# Side-chain swaps in a minibinder against FluMu gp41

The target is the Mu-like prophage FluMu protein gp41 from Neisseria.

Target sequence: MNQMQVKNEAADIQSVKLDYPIRVHTANGENLLESLPVRRLTVGDLRAVAGLKTDAEQELAMMARITGLVPEDLDLLDLADYQKLQLFFRNSAGGTGGTE

Starting minibinder sequence: SEVLLDLKKGKPKRVRVEFPLLKPGEYAMVNIYDKDRPLEPVVNVVLENKDGELTPIDRARKGYKPDVKVKEKDGKYVVEIEVTRLN

Predicted starting complex, target first:
């Protein structure tokens, strides 16, 4: 039994525009990615990466999971664009209203 | 959708995922993980509704080969993904 049926709610996925598009290798050849679809972070993601030894390793693994980028492609991101992902991550994990 | 597969070299596995119909500008995402490498996806499939046309984009780590088919049936999108581990 190799099949699974999963319901997905499309409203949980946002698009992050890349100021510095990256060239990735896909099943259909090389594609230039100008934006990244990003899903919401879940507790399951945190649990999956909890065994990694550093905060940086945990964060990168979580970023790969929510963007669907394989690690090799994640490494291509300009840091300015990666920072956009960090802000998305922080807003999902923390509150925004009145905390500062 | 997040799918964990027990992948063996040269033995393809198939995954079937159903999504509700997407409104224009909406996305759906499938991440496939290898039990041997469960930390990050080995295959990612993103669906976007562009002007009523569903366009899949699939990405894979080196060493994996996806075969992605998308169809509409009974008011849902049906995504069938076959993953073969090459190494």
């Amino acid at each position: 039994m190799n099949q699974m049926q999963v319901k997905n709610e499309a409203a949980d996925i946002q698009s992050v525009k890349l100021d510095y598009p990256i060239r990735v290798h896909t099943a259909n050849g090389e594609n230039l990615l100008e934006s990244l679809p990003v899903r919401r972070l879940t507790v399951g993601d945190l649990r999956a990466v909890a065994g990694l030894k550093t905060d940086a390793e945990q964060e990168l693994a979580m970023m790969a999971r929510i963007t669907g980028l394989v690690p090799e492609d994640l490494d291509l991101l300009d840091l300015a664009d990666y920072q956009k992902l960090q802000l998305f991550f922080r807003n999902s994990a923390g509150g925004t209203g009145g905390t500062e | 959708s997040e799918v964990l597969l027990d992948l063996k070299k040269g033995k393809p596995k198939r995954v079937r995922v159903e999504f509700p119909l997407l409104k224009p500008g909406e996305y759906a995402m499938v991440n496939i993980y290898d039990k041997d490498r469960p930390l990050e996806p080995v295959v990612n499939v993103v669906l976007e509704n562009k002007d009523g046309e569903l366009t899949p984009i699939d990405r894979a780590r080196k060493g994996y080969k996806p075969d992605v088919k998308v169809k509409e049936k009974d008011g849902k999108y049906v995504v069938e993904i076959e993953v073969t581990r090459l190494n």

Nothing here is measured: every structure and every effect on binding is a computed prediction.

1. Does swapping the binder's R to T at position 16 improve binding? No, the prediction is roughly neutral. R16, on the second strand, rests against target Q3, while the shorter threonine finds no lasting partner. That contact seems to be worth little, and the starting design remains the current lead.

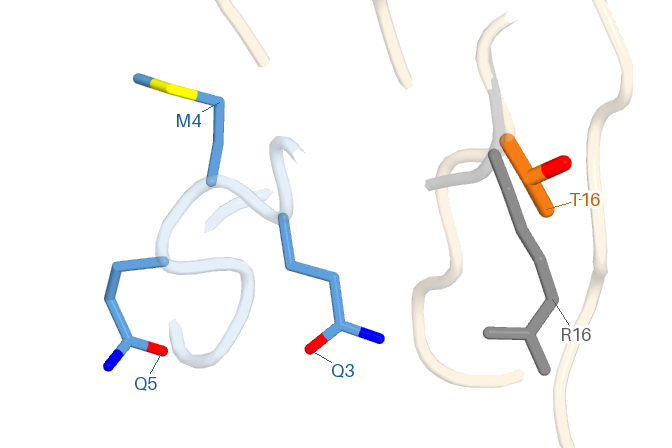
R to T at position 16, with the old side chain gray, the new one orange, and target Q3, M4 and Q5 blue. Dashes in these pictures mark polar contacts in a single prediction; the discussion ignores those that don't recur across predictions.

2. Does the mutant with K to S at position 13 hold the target more tightly? Seemingly not; its predicted grip stays similar. K13, also on the second strand, has no stable contact, and serine only grazes target N2. Binder R16 loses touch with target Q3, again at no evident cost. The lead is unchanged.

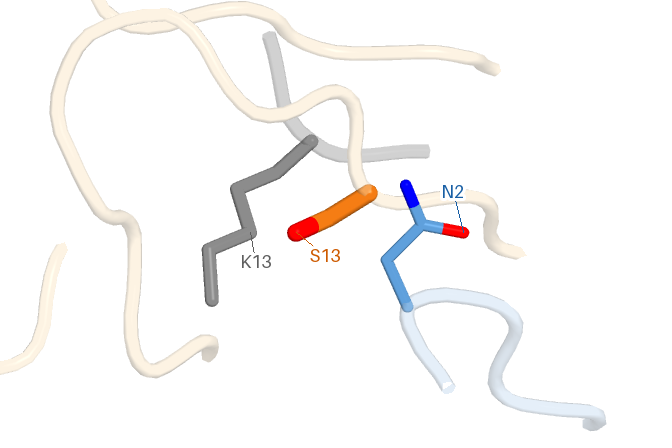
K to S at position 13, shown with target N2.

3. Does the mutant with R to Q at position 14 and M to I at position 29 outperform the current lead? No, it is predicted to bind worse and is dropped. R14 only brushes target N2 and Q3, whereas M29, on the third strand, lies against target P37, R39 and T67. Losing the flexible methionine is the likelier cause, but the swaps come together, and the mutant cannot be placed reliably enough to read its contacts.

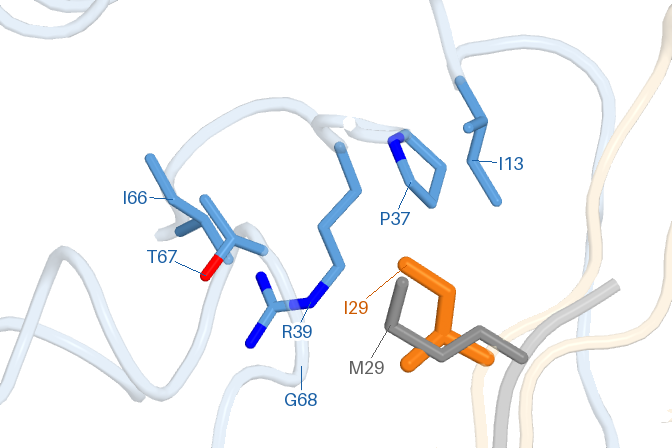
M to I at position 29, with target residues including P37, R39 and T67.

4. Do S to G at position 1 and Y to F at position 27 favor or disfavor binding? They are predicted to do neither, so the lead stays. Glycine gives up serine's contact with target V6, and binder R16 leaves target Q3. On the third strand, phenylalanine meets target I13, S15 and P37 just as tyrosine does, suggesting that the hydroxyl is dispensable.

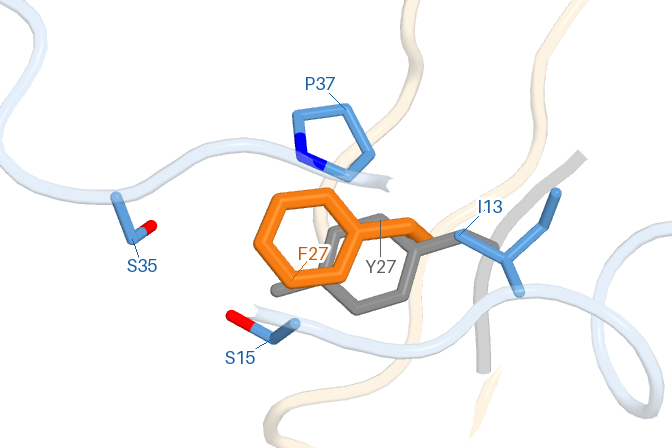
Y to F at position 27, with target I13, S15, S35 and P37.

5. Does Y to M at position 27 leave affinity as it is? No, predicted affinity actually increases, and this mutant becomes the current lead. Methionine keeps target S15 and P37 but loses I13, and binder R16 loses target Q3. A flexible chain may fit this target strand better than a rigid ring, though the contacts alone do not explain the gain.

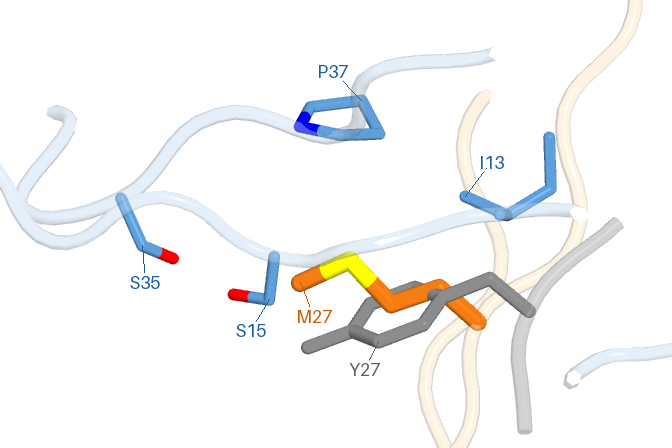
Y to M at position 27, with target I13, S15, S35 and P37.

6. Does E to Y at position 2 compromise recognition of the target? Yes, predicted binding is far worse, and the swap is discarded. E2, near the binder's amino terminus, lies against target R39 and forms a salt bridge with it. Neutral tyrosine cannot supply that charge pairing, which plausibly explains the loss, although the mutant yields no trustworthy bound structure.

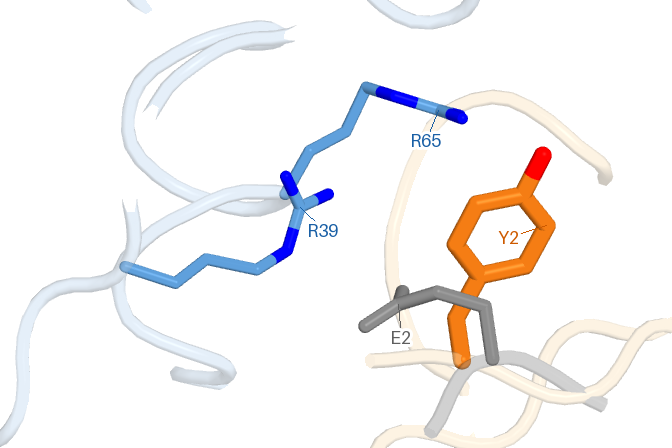
E to Y at position 2, with target R39 and R65.

7. Do L to Y at position 39 and P to R at position 66 improve binding? Yes, the prediction improves, and both enter the lead. In its loop, tyrosine retains leucine's contact with target L52 and the backbone hydrogen bond to target R65, while giving up target V49 and A61. On the sixth strand, proline scarcely reaches target A27; arginine settles against it and hydrogen bonds to the backbone of target H25. Binder P41 also gains target G68, and the backbone of binder K62 bonds to target E72. The added hydrogen bonds may help, but neither swap can be credited alone.

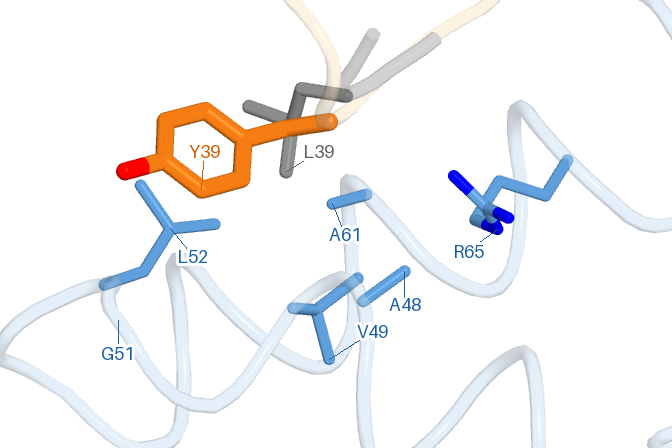
L to Y at position 39, with target residues including V49, L52, A61 and R65.

8. Does the mutant with R to S at position 61 hold on more tightly? Seemingly yes; its modelled grip strengthens, and it takes the lead. The loop arginine lies against target V70 and P71. Serine keeps V70 and hydrogen bonds to target E72, while binder N44 gains a hydrogen bond to the backbone of target G68. A small hydrogen bond donor may let this loop seat better.

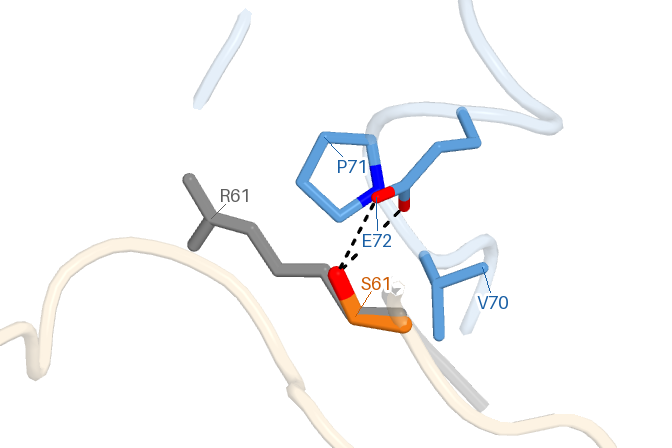
R to S at position 61, with target V70, P71 and E72.

9. Does the mutant with Y to Q at position 33 and V to F at position 42 outperform the current lead? No, it is predicted to bind far worse and is set aside. Position 42 only skims target V70 either way. At position 33, a ring lying against target R65 gives way to a hydrogen bond, and the backbones of binder P38 and Y39 lose their bonds to that arginine. Binder E2 moves its salt bridge from target R39 to R65, and binder S1 gains bonds to target N8. Disruption around R65 is a plausible cause, though the swaps are not separated.

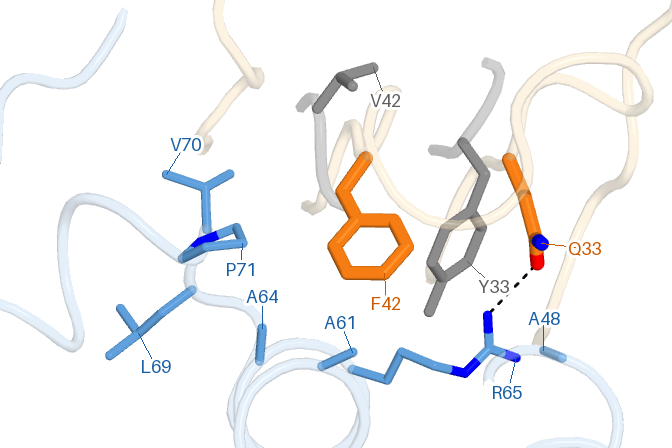
Y to Q at position 33 and V to F at position 42, with target residues including A64, R65 and V70.

10. Does K to D at position 13 favor or disfavor binding? Neither, according to the prediction, and the lead stands. Here K13 touches target N2, while aspartate makes no persistent contact. With both serine and a reversed charge tolerated, this position appears to contribute little.

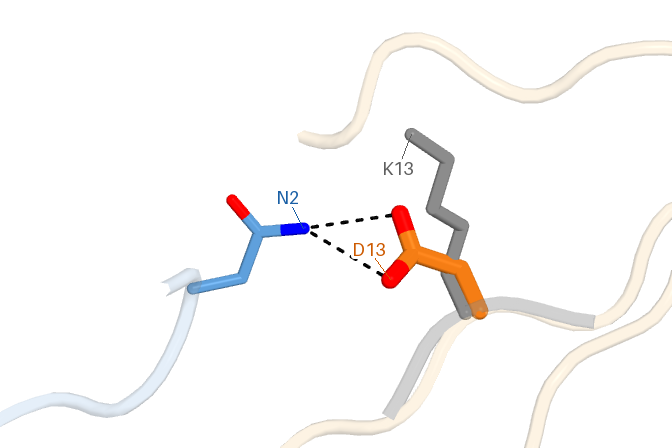
K to D at position 13, shown with target N2.

11. Do S to G at position 1 and N to P at position 31 leave affinity unchanged? No, computed affinity rises, and both are carried forward. Position 1 trades faint contacts with target K7 and N8 for a faint one with V6. On the third strand, proline loses asparagine's hydrogen bond to the backbone of target R65 and just grazes target G68. Elsewhere, binder E18 pairs backbone to backbone with target V6, binder M27 gains target S35, and binder E2 switches its salt bridge from target R39 to R65, which binder P41 no longer touches. The gain may come from this wider resettling. Glycine appears in the neutral fourth mutant, which hints at proline without isolating it.

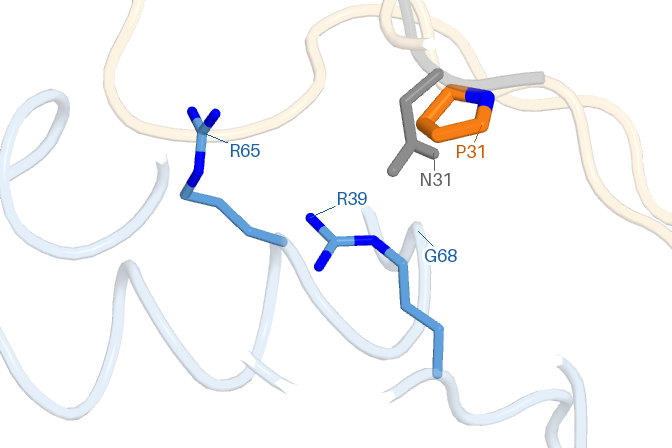
N to P at position 31, with target R39, R65 and G68.

12. Does Y to F at position 33 compromise recognition? No, recognition is predicted to be unaffected, and the lead keeps tyrosine. Either ring lies against target R65, and binder P31 makes fuller contact with target G68 in the mutant. Aromatic faces pair well with arginine, so the ring probably matters more than its hydroxyl.

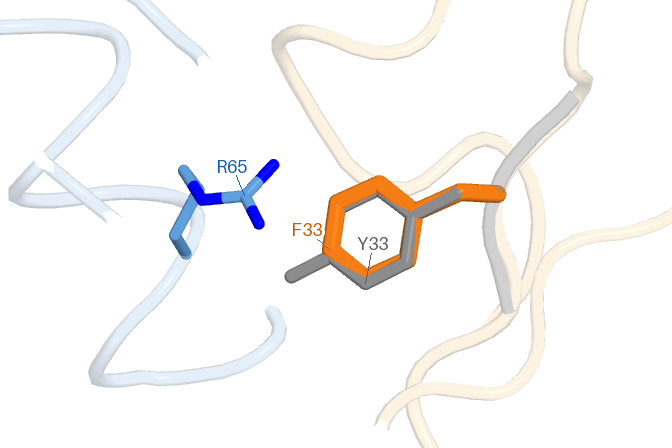
Y to F at position 33, shown with target R65.

13. Do Y to Q at position 39 and N to L at position 44 improve binding? No, together they are computed to be roughly neutral, and neither is kept. Glutamine preserves the contact with target L52 and the backbone bond to target R65. On the fourth strand, leucine loses asparagine's hydrogen bond to target G68 but touches both G68 and L69. Binder P31 gains target G68, while binder I57 and R59 lose target L33 and V70, respectively. Gains and losses may cancel.

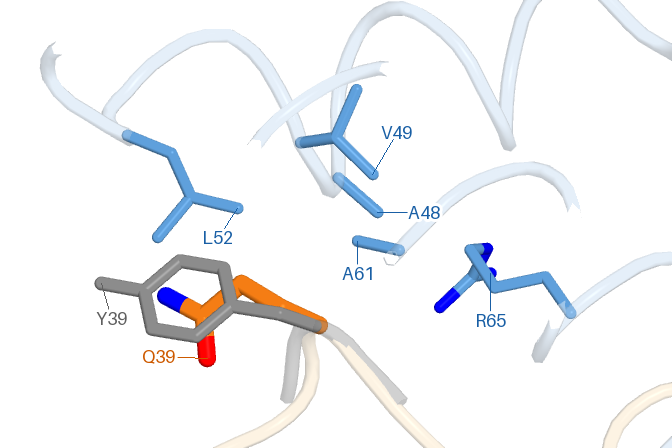
Y to Q at position 39, with target residues including L52 and R65.

14. Does the mutant with M to P at position 29 and E to K at position 82 grip more tightly? Seemingly not; its predicted hold is similar, so the lead remains. Proline keeps target I13 and P37 but loses R39, T67 and the backbone bond to target N8. Binder V46 loses target P37, and binder P31 gains target G68. Position 82 has no lasting contact either way. Some of methionine's reach therefore looks dispensable here.

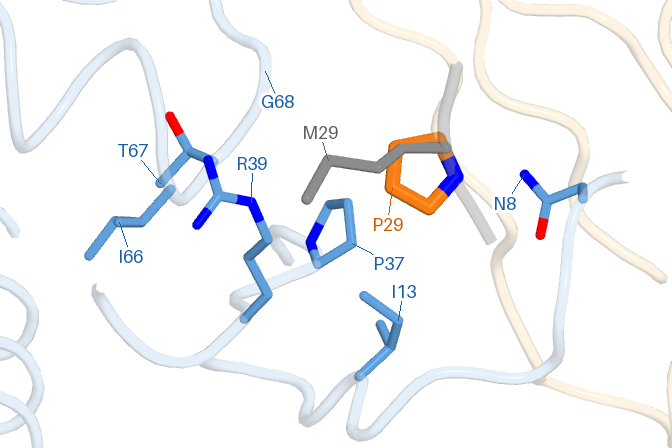
M to P at position 29, with target residues including N8, I13, P37, R39 and T67.

15. Does the mutant with S to R at position 61 outperform the current lead? No, it underperforms in predicted binding, and serine stays. Arginine touches target P71 but gives up target V70 and the hydrogen bond to E72. This agrees with the eighth mutant: a nearby glutamate does not guarantee that a positive side chain helps.

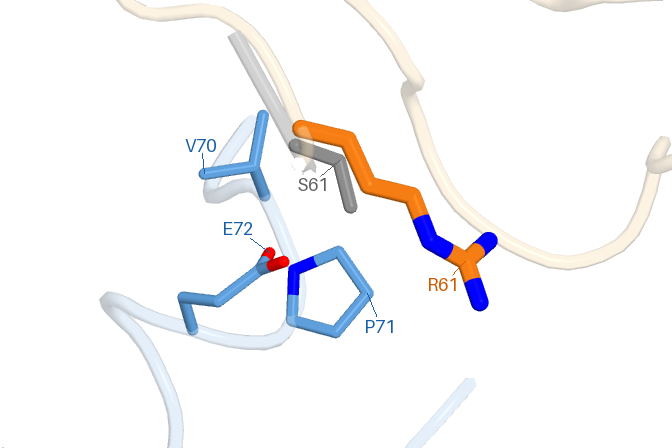
S to R at position 61, with target V70, P71 and E72.

16. Does M to Y at position 27 favor or disfavor binding? It is predicted to disfavor binding, so methionine is retained. Methionine now spans target S15, S35, L36 and P37, while tyrosine reaches only S15 and P37. A new contact between binder K13 and target N2 apparently cannot compensate. Again, the flexible chain seems to follow this surface better.

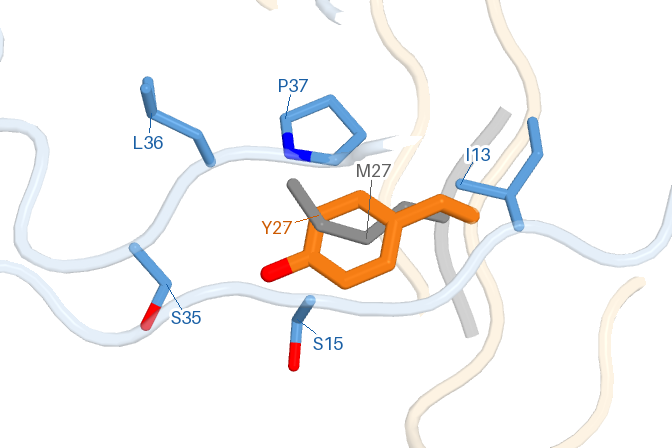
M to Y at position 27, with target I13, S15, S35, L36 and P37.

17. Does K to R at position 62 leave affinity intact? Yes, expected affinity is intact, and the lead is unchanged. Both loop residues bond to target E72 through their backbone, which probably explains the tolerance. Binder K50 gains a salt bridge to target E34 and binder I57 loses target L33, with no clear net effect.

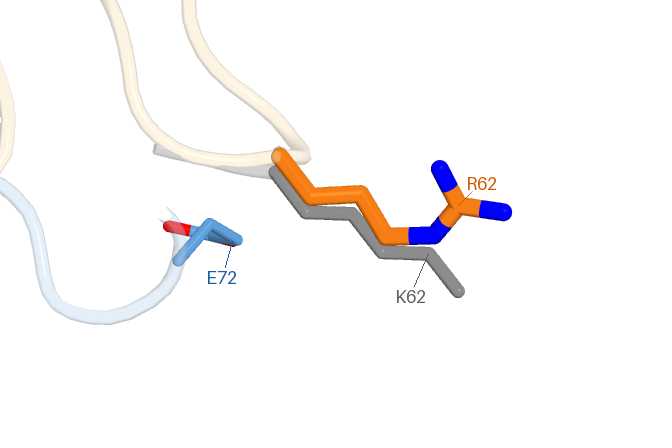
K to R at position 62, shown with target E72.

The best design overall is the eleventh mutant, predicted to bind far better than the start, with a confidently modelled interface. It carries S to G at position 1, Y to M at 27, N to P at 31, L to Y at 39, R to S at 61 and P to R at 66.

Final sequence: GEVLLDLKKGKPKRVRVEFPLLKPGEMAMVPIYDKDRPYEPVVNVVLENKDGELTPIDRASKGYKRDVKVKEKDGKYVVEIEVTRLN

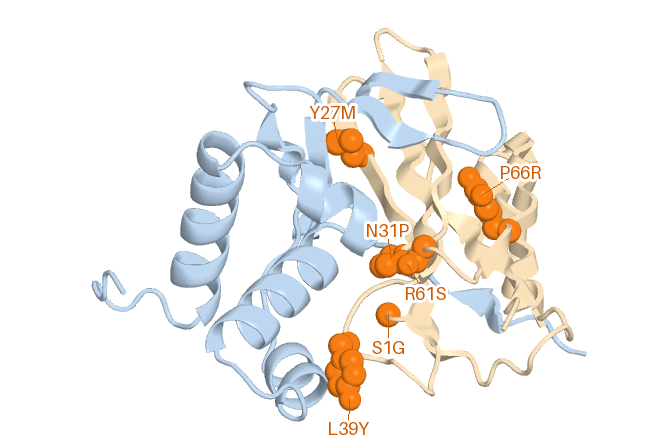
The final complex, with the target pale blue, the binder pale orange and the side chains that differ from the start as orange spheres.

So what does this target want from a binder? The predictions most clearly favor flexible, nonpolar methionine at position 27, against target S15 and S35 to P37, and small, polar serine at 61, bonding to target E72. Reversing either swap weakens predicted binding. Around target R65, they favor an acid at binder position 2, apparently an aromatic ring at 33, and backbone hydrogen bonds from 38 and 39.

G1 with P31, and Y39 with R66, are favored as pairs. The final model also pairs binder R16 and E18 with the backbone of target M4 and V6, and sets binder R59 against target V24 to T26 with a salt bridge to D73, though no swap probes E18 or R59. Binder position 29 covers target I13 and P37 as either methionine or proline, and the swaps tried at 13, 16 and 62 make little difference.

The predictions argue against tyrosine at 2 or 27 and arginine at 61, and against combining Q14 with I29 or Q33 with F42.